Editing a nanobody against a bacterial nucleotidyltransferase domain

The target was a nucleotidyltransferase domain-containing protein from bacteria.

Target sequence: MLSRQEVIDRLSALKPVLTENYGLMNLGLFGSYARNEQTAGSDIDLLVEIDTPDFNRLAGILIFLEEQFPVKIDLVRKRDTMREKFLTRIEKEIVYV

Starting nanobody, numbered straight along the chain rather than by an antibody scheme: DVQLVESGGGSVQAGGSLRLSCAASGRYSSNVIFAWFRQAPGKEREFVVAINSKDGSTSYADSVKGRFTISVDNAKDTVYLQMNSLKPEDTAVYYCAAVVYDADIDRFRLYWGLGTQVTVSS

A model of the two together, with the target as the first chain:
Amino acid sequence: MLSRQEVIDRLSALKPVLTENYGLMNLGLFGSYARNEQTAGSDIDLLVEIDTPDFNRLAGILIFLEEQFPVKIDLVRKRDTMREKFLTRIEKEIVYV
Amino acid sequence: DVQLVESGGGSVQAGGSLRLSCAASGRYSSNVIFAWFRQAPGKEREFVVAINSKDGSTSYADSVKGRFTISVDNAKDTVYLQMNSLKPEDTAVYYCAAVVYDADIDRFRLYWGLGTQVTVSS
């Protein structure tokens, strides 16, 4: 089982590749891994922002990350129309890399 | 949810060919990325190939370029992997995967099949 810090460190190392190859603007860890409450079955929850919304780019990010981690990745795209309650909740825990 | 069922695995001699199929079912949008991954014993799962079911664009791992070809039949909701010039190093469990976009929540999910064994003998 990966630790919170191992996930953060690996995401930080991968961010430049995601920026260059997929147009990543921002990458945040939230959910159980961000809260250090993960179990063996926990997913890695990520909030991403890209410069041009594009399904191939977002899918590419997800596919690339699934190759880098032994744990399932849930990918959420940040957009202006996101629910206020969701954003307020994750802001308390999110770790941007 | 999406269900993926692989078939077509088996044993073959080096230099041979196999064709894998992945039948997709369940509730999903027409804009899906299908992918194949593989995992050899004692190794991490690795990316093999992906295809965008809508526009047909593809991406191949360097280790399989020129030997493997992915295709999709949207009428049958089935993706295929044609594997030619097989090598013992291609021995692995092959997993079908699908990236589905849920527009209602702007969420991307990756779904996995159970895998099909490919064994290449020298």

Every structure and outcome here, and so every statement about binding, was computed rather than measured.

The first mutant had tyrosine in place of Arg107, a CDR3 residue that only grazed the target's Leu75 and Val76. It ranked level with the parent sequence, the best design so far, and was not kept. The tyrosine lay against the target's Asp74 and Val76, while the binder's Asp106 stopped packing on the target's Arg79. The gain and loss may have cancelled.

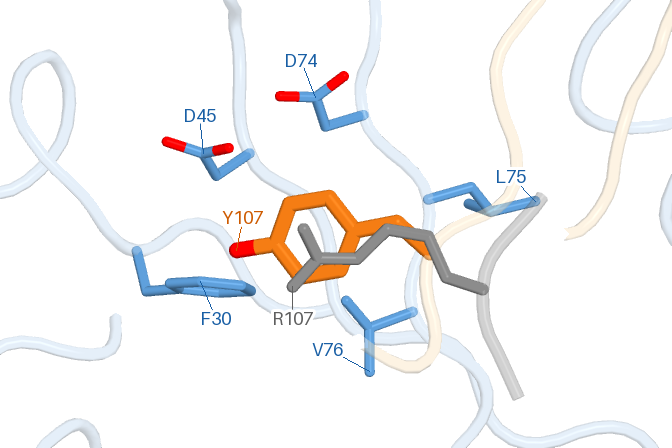
Tyrosine in place of Arg107 near target Asp74, Leu75 and Val76, with the old side chain gray, the new one orange and target residues blue. Here and below, any dashes link polar atoms that lie close in one sampled model; only those that persist from model to model count as bonds in the text.

Next came asparagine in place of Arg109, also in CDR3. The arginine packed on the target's Asp74 and formed a salt bridge with it, but sat close to the like charge of Lys72. The edit was predicted to be harmless, though no help, and was set aside. Asparagine merely brushed the target's Leu62, Lys72 and Asp74. Removing the charge gave up an attraction and a repulsion together, perhaps for little net change.

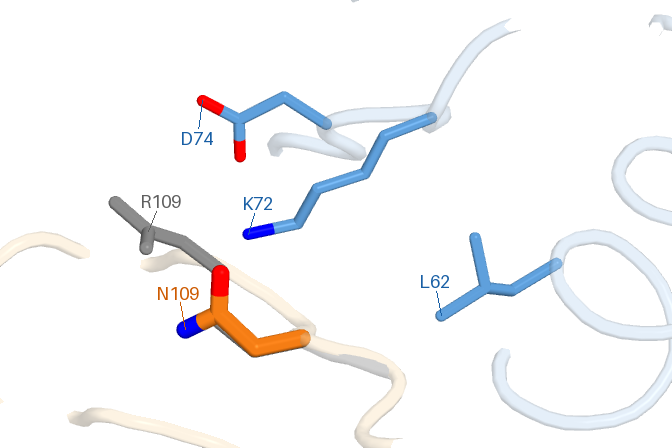
Asparagine in place of Arg109, with target Leu62, Lys72 and Asp74.

Tyrosine in place of Arg109 altered the same partner of the target's Asp74. The ranking again held steady, and arginine stayed. The ring made only a glancing contact with the target's Leu62, further evidence that the salt bridge was dispensable.

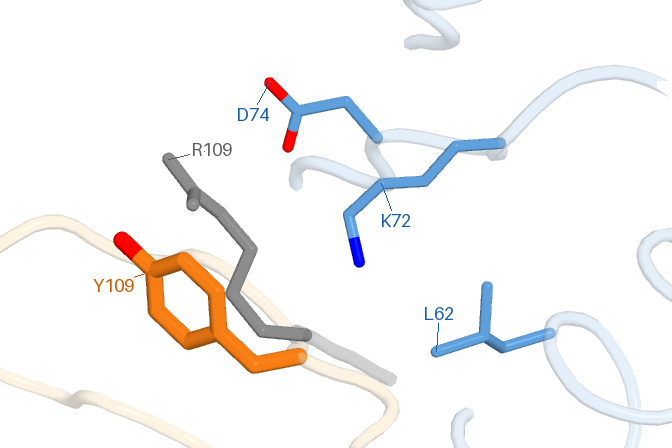
Tyrosine in place of Arg109, with target Leu62, Lys72 and Asp74.

Another CDR3 mutant put threonine in place of Asp106, which packed and formed a salt bridge with the target's Arg79 and shared a backbone hydrogen bond with Arg77. It performed much like the parent sequence in silico and was not adopted. Threonine kept the packing and the backbone bond, so the missing charge pair seemed to matter little here.

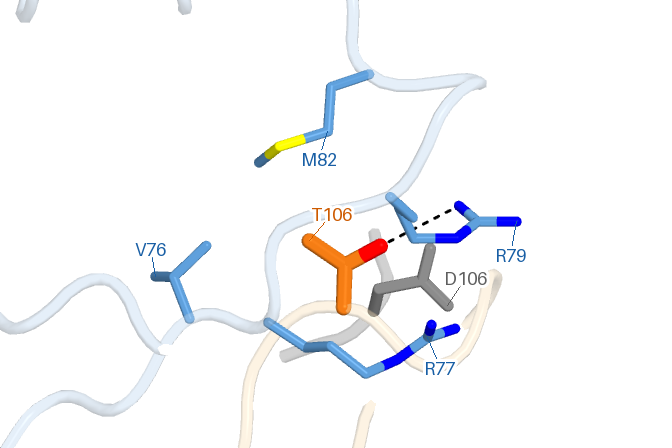
Threonine in place of Asp106, with target Val76, Arg77, Arg79 and Met82.

In CDR1, valine went in place of Ile33, which rested on the target's helical residues Phe55 and Ala59. This mutant was predicted to bind more tightly and became the parent sequence. Valine touched the same residues, and the binder's Asp106 lost its packing on the target's Arg79. The contacts did not explain the gain, though a side chain one carbon smaller may have sat more easily against the helix.

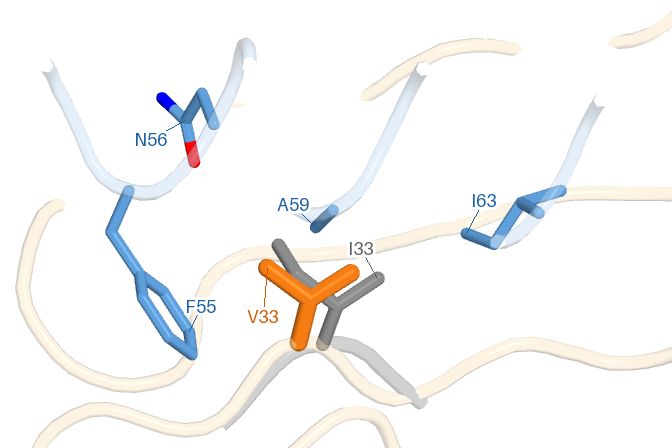
Valine in place of Ile33, with target Phe55, Asn56, Ala59 and Ile63.

Arginine in place of Asp106 reversed the charge facing the target's Arg79. Predicted binding hardly moved, and the edit was dropped. The arginine packed on the target's Met82. Elsewhere, the binder's Val99 reached the target's Phe55 and its Arg107 paired with the target's Asp45, while its Phe37 and Arg109 stopped packing on the target's Glu67 and Asp74, respectively. These shifts may have balanced out.

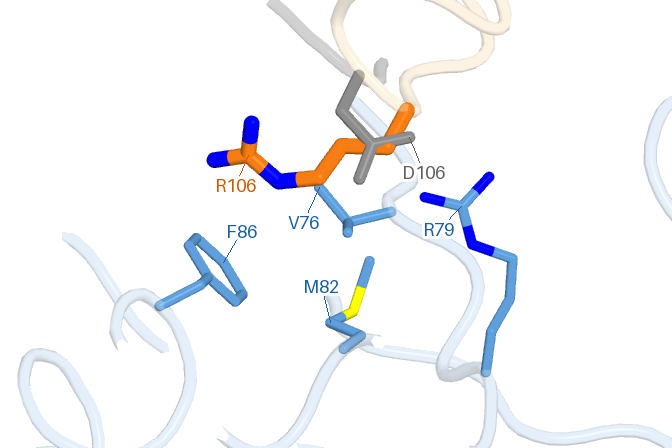
Arginine in place of Asp106, with target Val76, Arg79, Met82 and Phe86.

The binder's Val99, in CDR3, nestled against the target's Ala59, Leu62 and Ile63. With isoleucine in place of Val99, the mutant underperformed in silico, so valine remained. Isoleucine met the same residues, and the binder's Arg107 even gained a salt bridge to the target's Asp74. Possibly the spot was already full and an extra carbon crowded it.

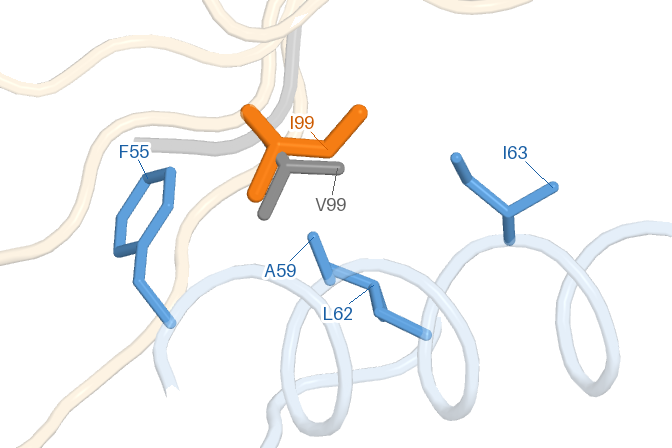
Isoleucine in place of Val99, with target Phe55, Ala59, Leu62 and Ile63.

Methionine was then tried in place of Leu110, a CDR3 residue lying on the target's Leu62, Ile63 and Glu66. It ranked higher and was carried forward. Methionine kept those neighbors, while the binder's framework Arg45 gained a hydrogen bond to the backbone of the target's Glu66, and its Arg107 a salt bridge to the target's Asp45. A flexible, unbranched side chain may have followed the helix surface better and let nearby residues settle.

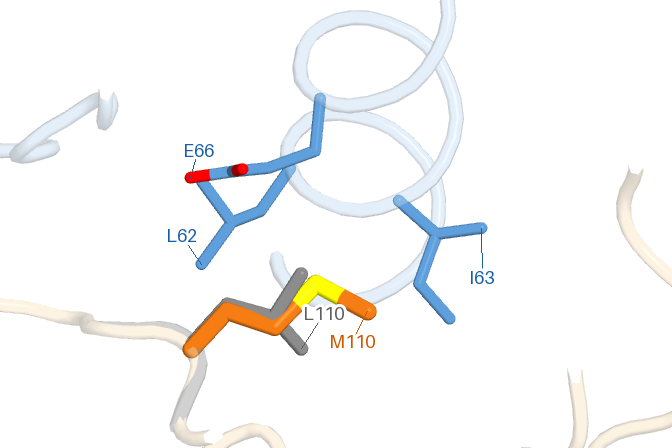
Methionine in place of Leu110, with target Leu62, Ile63 and Glu66.

The following mutant had tryptophan in place of Phe108. This CDR3 ring packed on the target's Phe55, Leu58 and Leu75, and its backbone was hydrogen-bonded to that of Leu75. The mutant outperformed the parent sequence in silico and replaced it. Tryptophan preserved all of these contacts, so its broader ring probably filled the hydrophobic space between helix and strand more completely.

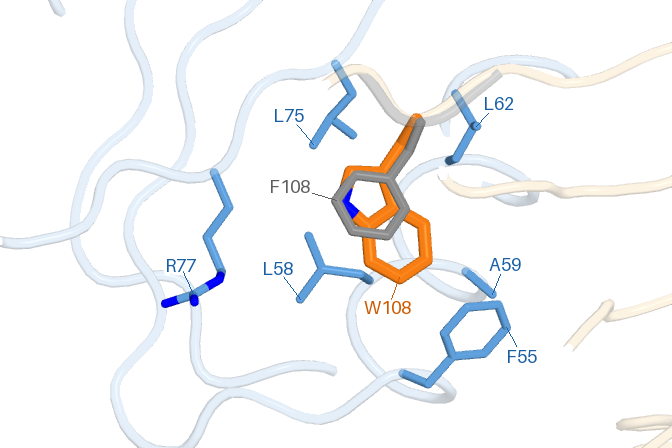
Tryptophan in place of Phe108, with target Phe55, Leu58, Leu75 and their neighbors.

In CDR2, valine went in place of Ala50, which just reached the target's Ile63. The edit was predicted to be harmful and was discarded. Valine made no firmer contact with Ile63, leaving the result unexplained, although its added bulk may have disturbed the binder's own packing.

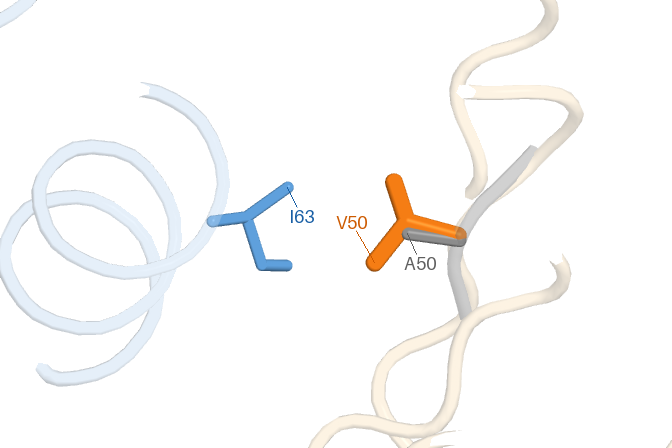
Valine in place of Ala50, with target Ile63.

Leucine in place of Gly56 changed a CDR2 position that had no consistent contact with the target. The ranking was essentially unchanged, and glycine stayed. Leucine found no lasting partner either, presumably because the position was too far from the target's surface.

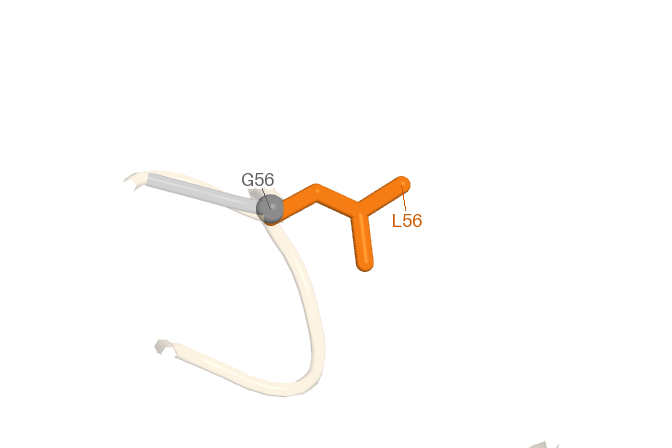
Leucine in place of Gly56, with no target residue near enough to draw.

Arginine in place of Asp106, the salt-bridge partner of the target's Arg79, was tried again, now alongside the binder's Trp108 and Met110. This mutant was predicted to bind more weakly and was not kept. The arginine ended up near the target's Arg83, where like charges may have repelled. An edit tolerated in one background carried a cost in another, perhaps because the loop now sat differently.

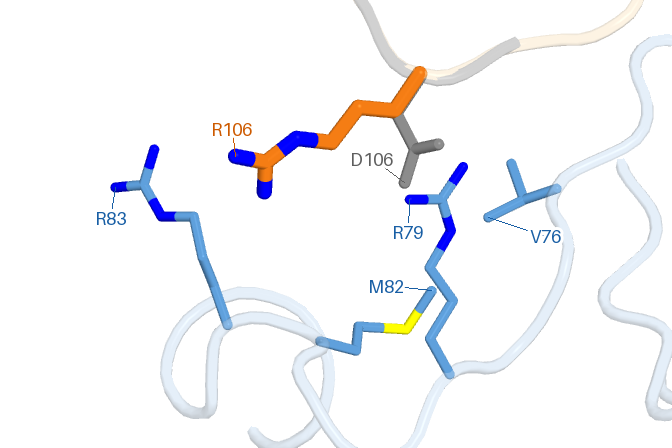
Arginine in place of Asp106, with target Val76, Arg79, Met82 and Arg83.

Alanine in place of Met110 shortened the side chain covering the target's Leu62, Ile63 and Glu66. The mutant ranked far lower, and methionine stayed. Alanine still touched Leu62 and Glu66 and made a backbone hydrogen bond to the target's Lys72, but lost Ile63. The binder's Arg45 also let go of the target's Glu66, and its Phe47 of Ile63 and Glu67. A large nonpolar residue here apparently helped seat the framework against the helix.

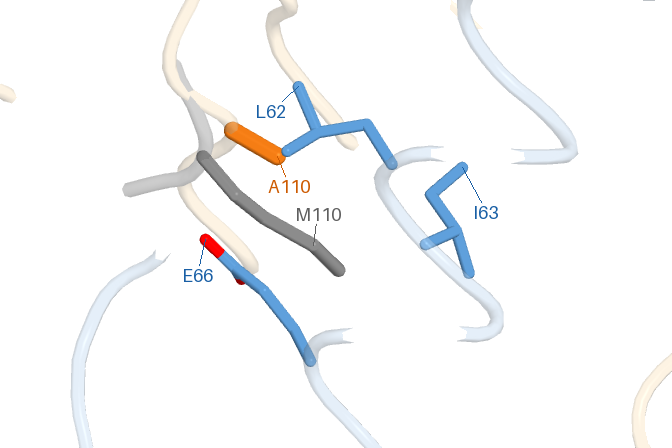
Alanine in place of Met110, with target Leu62, Ile63 and Glu66.

Methionine in place of Trp108 exchanged the ring that lay among the target's Phe55, Leu58 and Leu75. Binding was predicted to be much weaker, so tryptophan was retained. Methionine kept Phe55, Leu58 and the backbone bond, but packed on Ala59 instead of Leu75. A new salt bridge from the binder's Arg109 to the target's Asp43 did not compensate. A slim chain probably could not span helix and strand as the aromatic rings had.

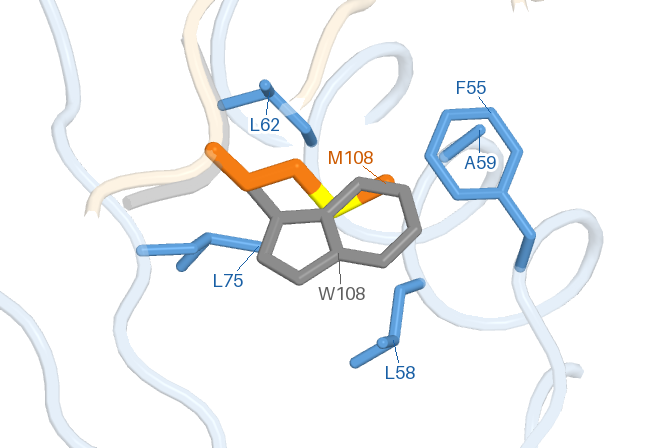
Methionine in place of Trp108, with target Phe55, Leu58, Ala59, Leu62 and Leu75.

Glutamate in place of Asp106 lengthened the acid paired with the target's Arg79. This mutant underperformed in silico and was dropped. The salt bridge survived, so the contacts offered no explanation. As with threonine earlier, the outcome did not track the charge pair.

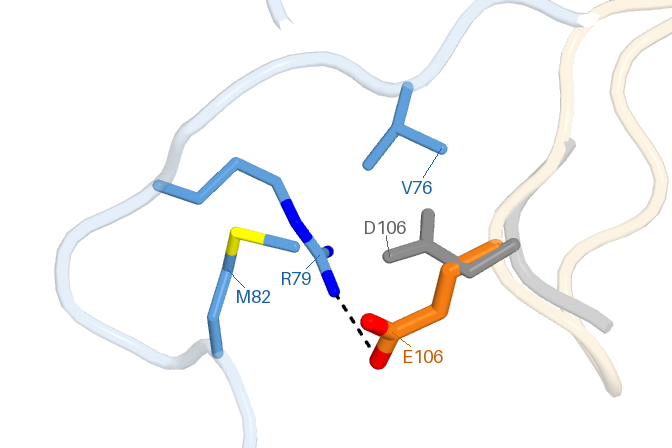
Glutamate in place of Asp106, with target Val76, Arg79 and Met82.

Back in CDR1, proline went in place of Asn31, which leaned on the target's Phe55. The edit was predicted to be very harmful and was rejected. Proline had no stable target contact. The binder's Arg45 lost its bond to the target's Glu66, and its Phe47 and Asn52 stopped packing on the target's Ile63 and Asn56, respectively, although its Arg109 gained a salt bridge to the target's Asp43. Proline restricts the backbone, and may have reshaped the loop enough to shift the whole binder.

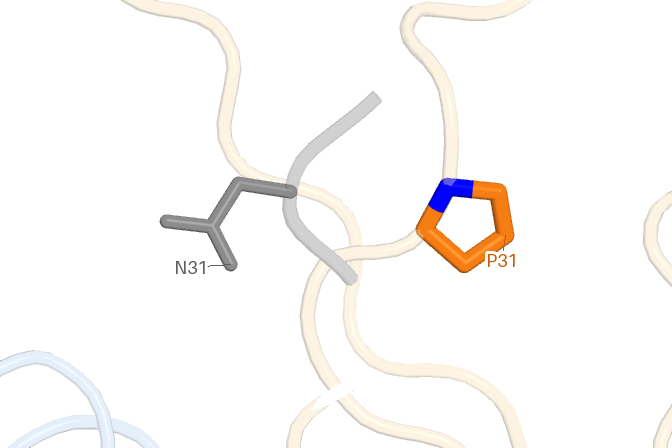
Proline in place of Asn31, with the old binder overlaid on the new pose and no target residue near enough to draw.

Lysine in place of Arg109 offered a different positive group where arginine had packed and paired with the target's Asp74. It ranked about even with the parent sequence, which was left as it was. Lysine held the salt bridge without the packing. Like asparagine and tyrosine, it suggested an undemanding position.

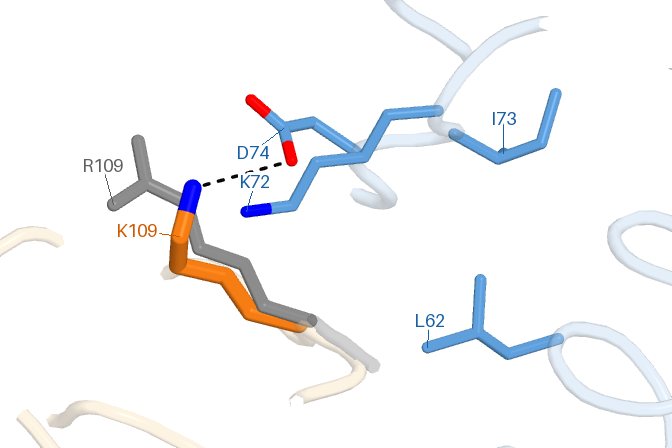
Lysine in place of Arg109, with target Leu62, Lys72, Ile73 and Asp74.

The best design overall carried valine in place of Ile33, tryptophan in place of Phe108 and methionine in place of Leu110. It ranked far higher than the starting nanobody, and its interface was predicted with confidence.

Final sequence: DVQLVESGGGSVQAGGSLRLSCAASGRYSSNVVFAWFRQAPGKEREFVVAINSKDGSTSYADSVKGRFTISVDNAKDTVYLQMNSLKPEDTAVYYCAAVVYDADIDRWRMYWGLGTQVTVSS

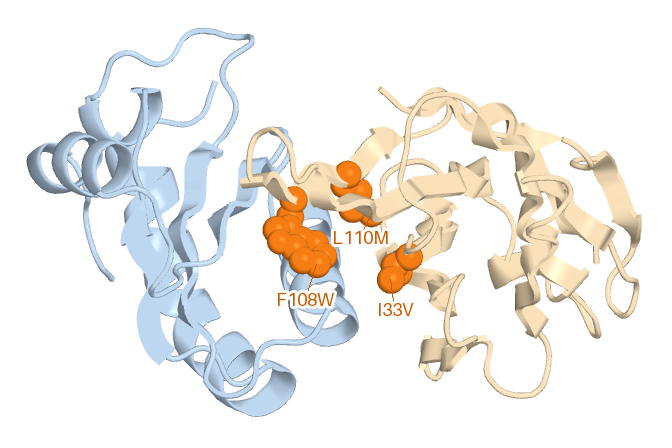
The final complex, with the target pale blue, the binder pale orange and the side chains that differ from the start as orange spheres.

For this target, the predictions favor a close nonpolar fit along the helix bearing Phe55, Leu58, Ala59, Leu62 and Ile63, extending to the strand at Leu75. On the binder, they favor a large aromatic residue at 108, tryptophan being the best tried, and a long hydrophobic one at 110, methionine over leucine. At 33 and 99 they prefer valine to the bulkier isoleucine, and at 50 alanine to valine. Around this core, the modelled binder's Phe37, Arg45, Phe47 and Trp112 met the target's Ile63, Glu66 and Glu67, and its Asn52, Asp55 and Ser57 hydrogen-bonded to the target's Asn56, though none of these was edited.

Salt bridges appeared to count for less. Binder positions 56, 107 and 109 tolerated the edits tried, while 106 was best left as aspartate, with arginine and glutamate both disfavored once Trp108 and Met110 were present. Above all, the predictions favor avoiding proline at 31 and keeping the bulk at 108 and 110.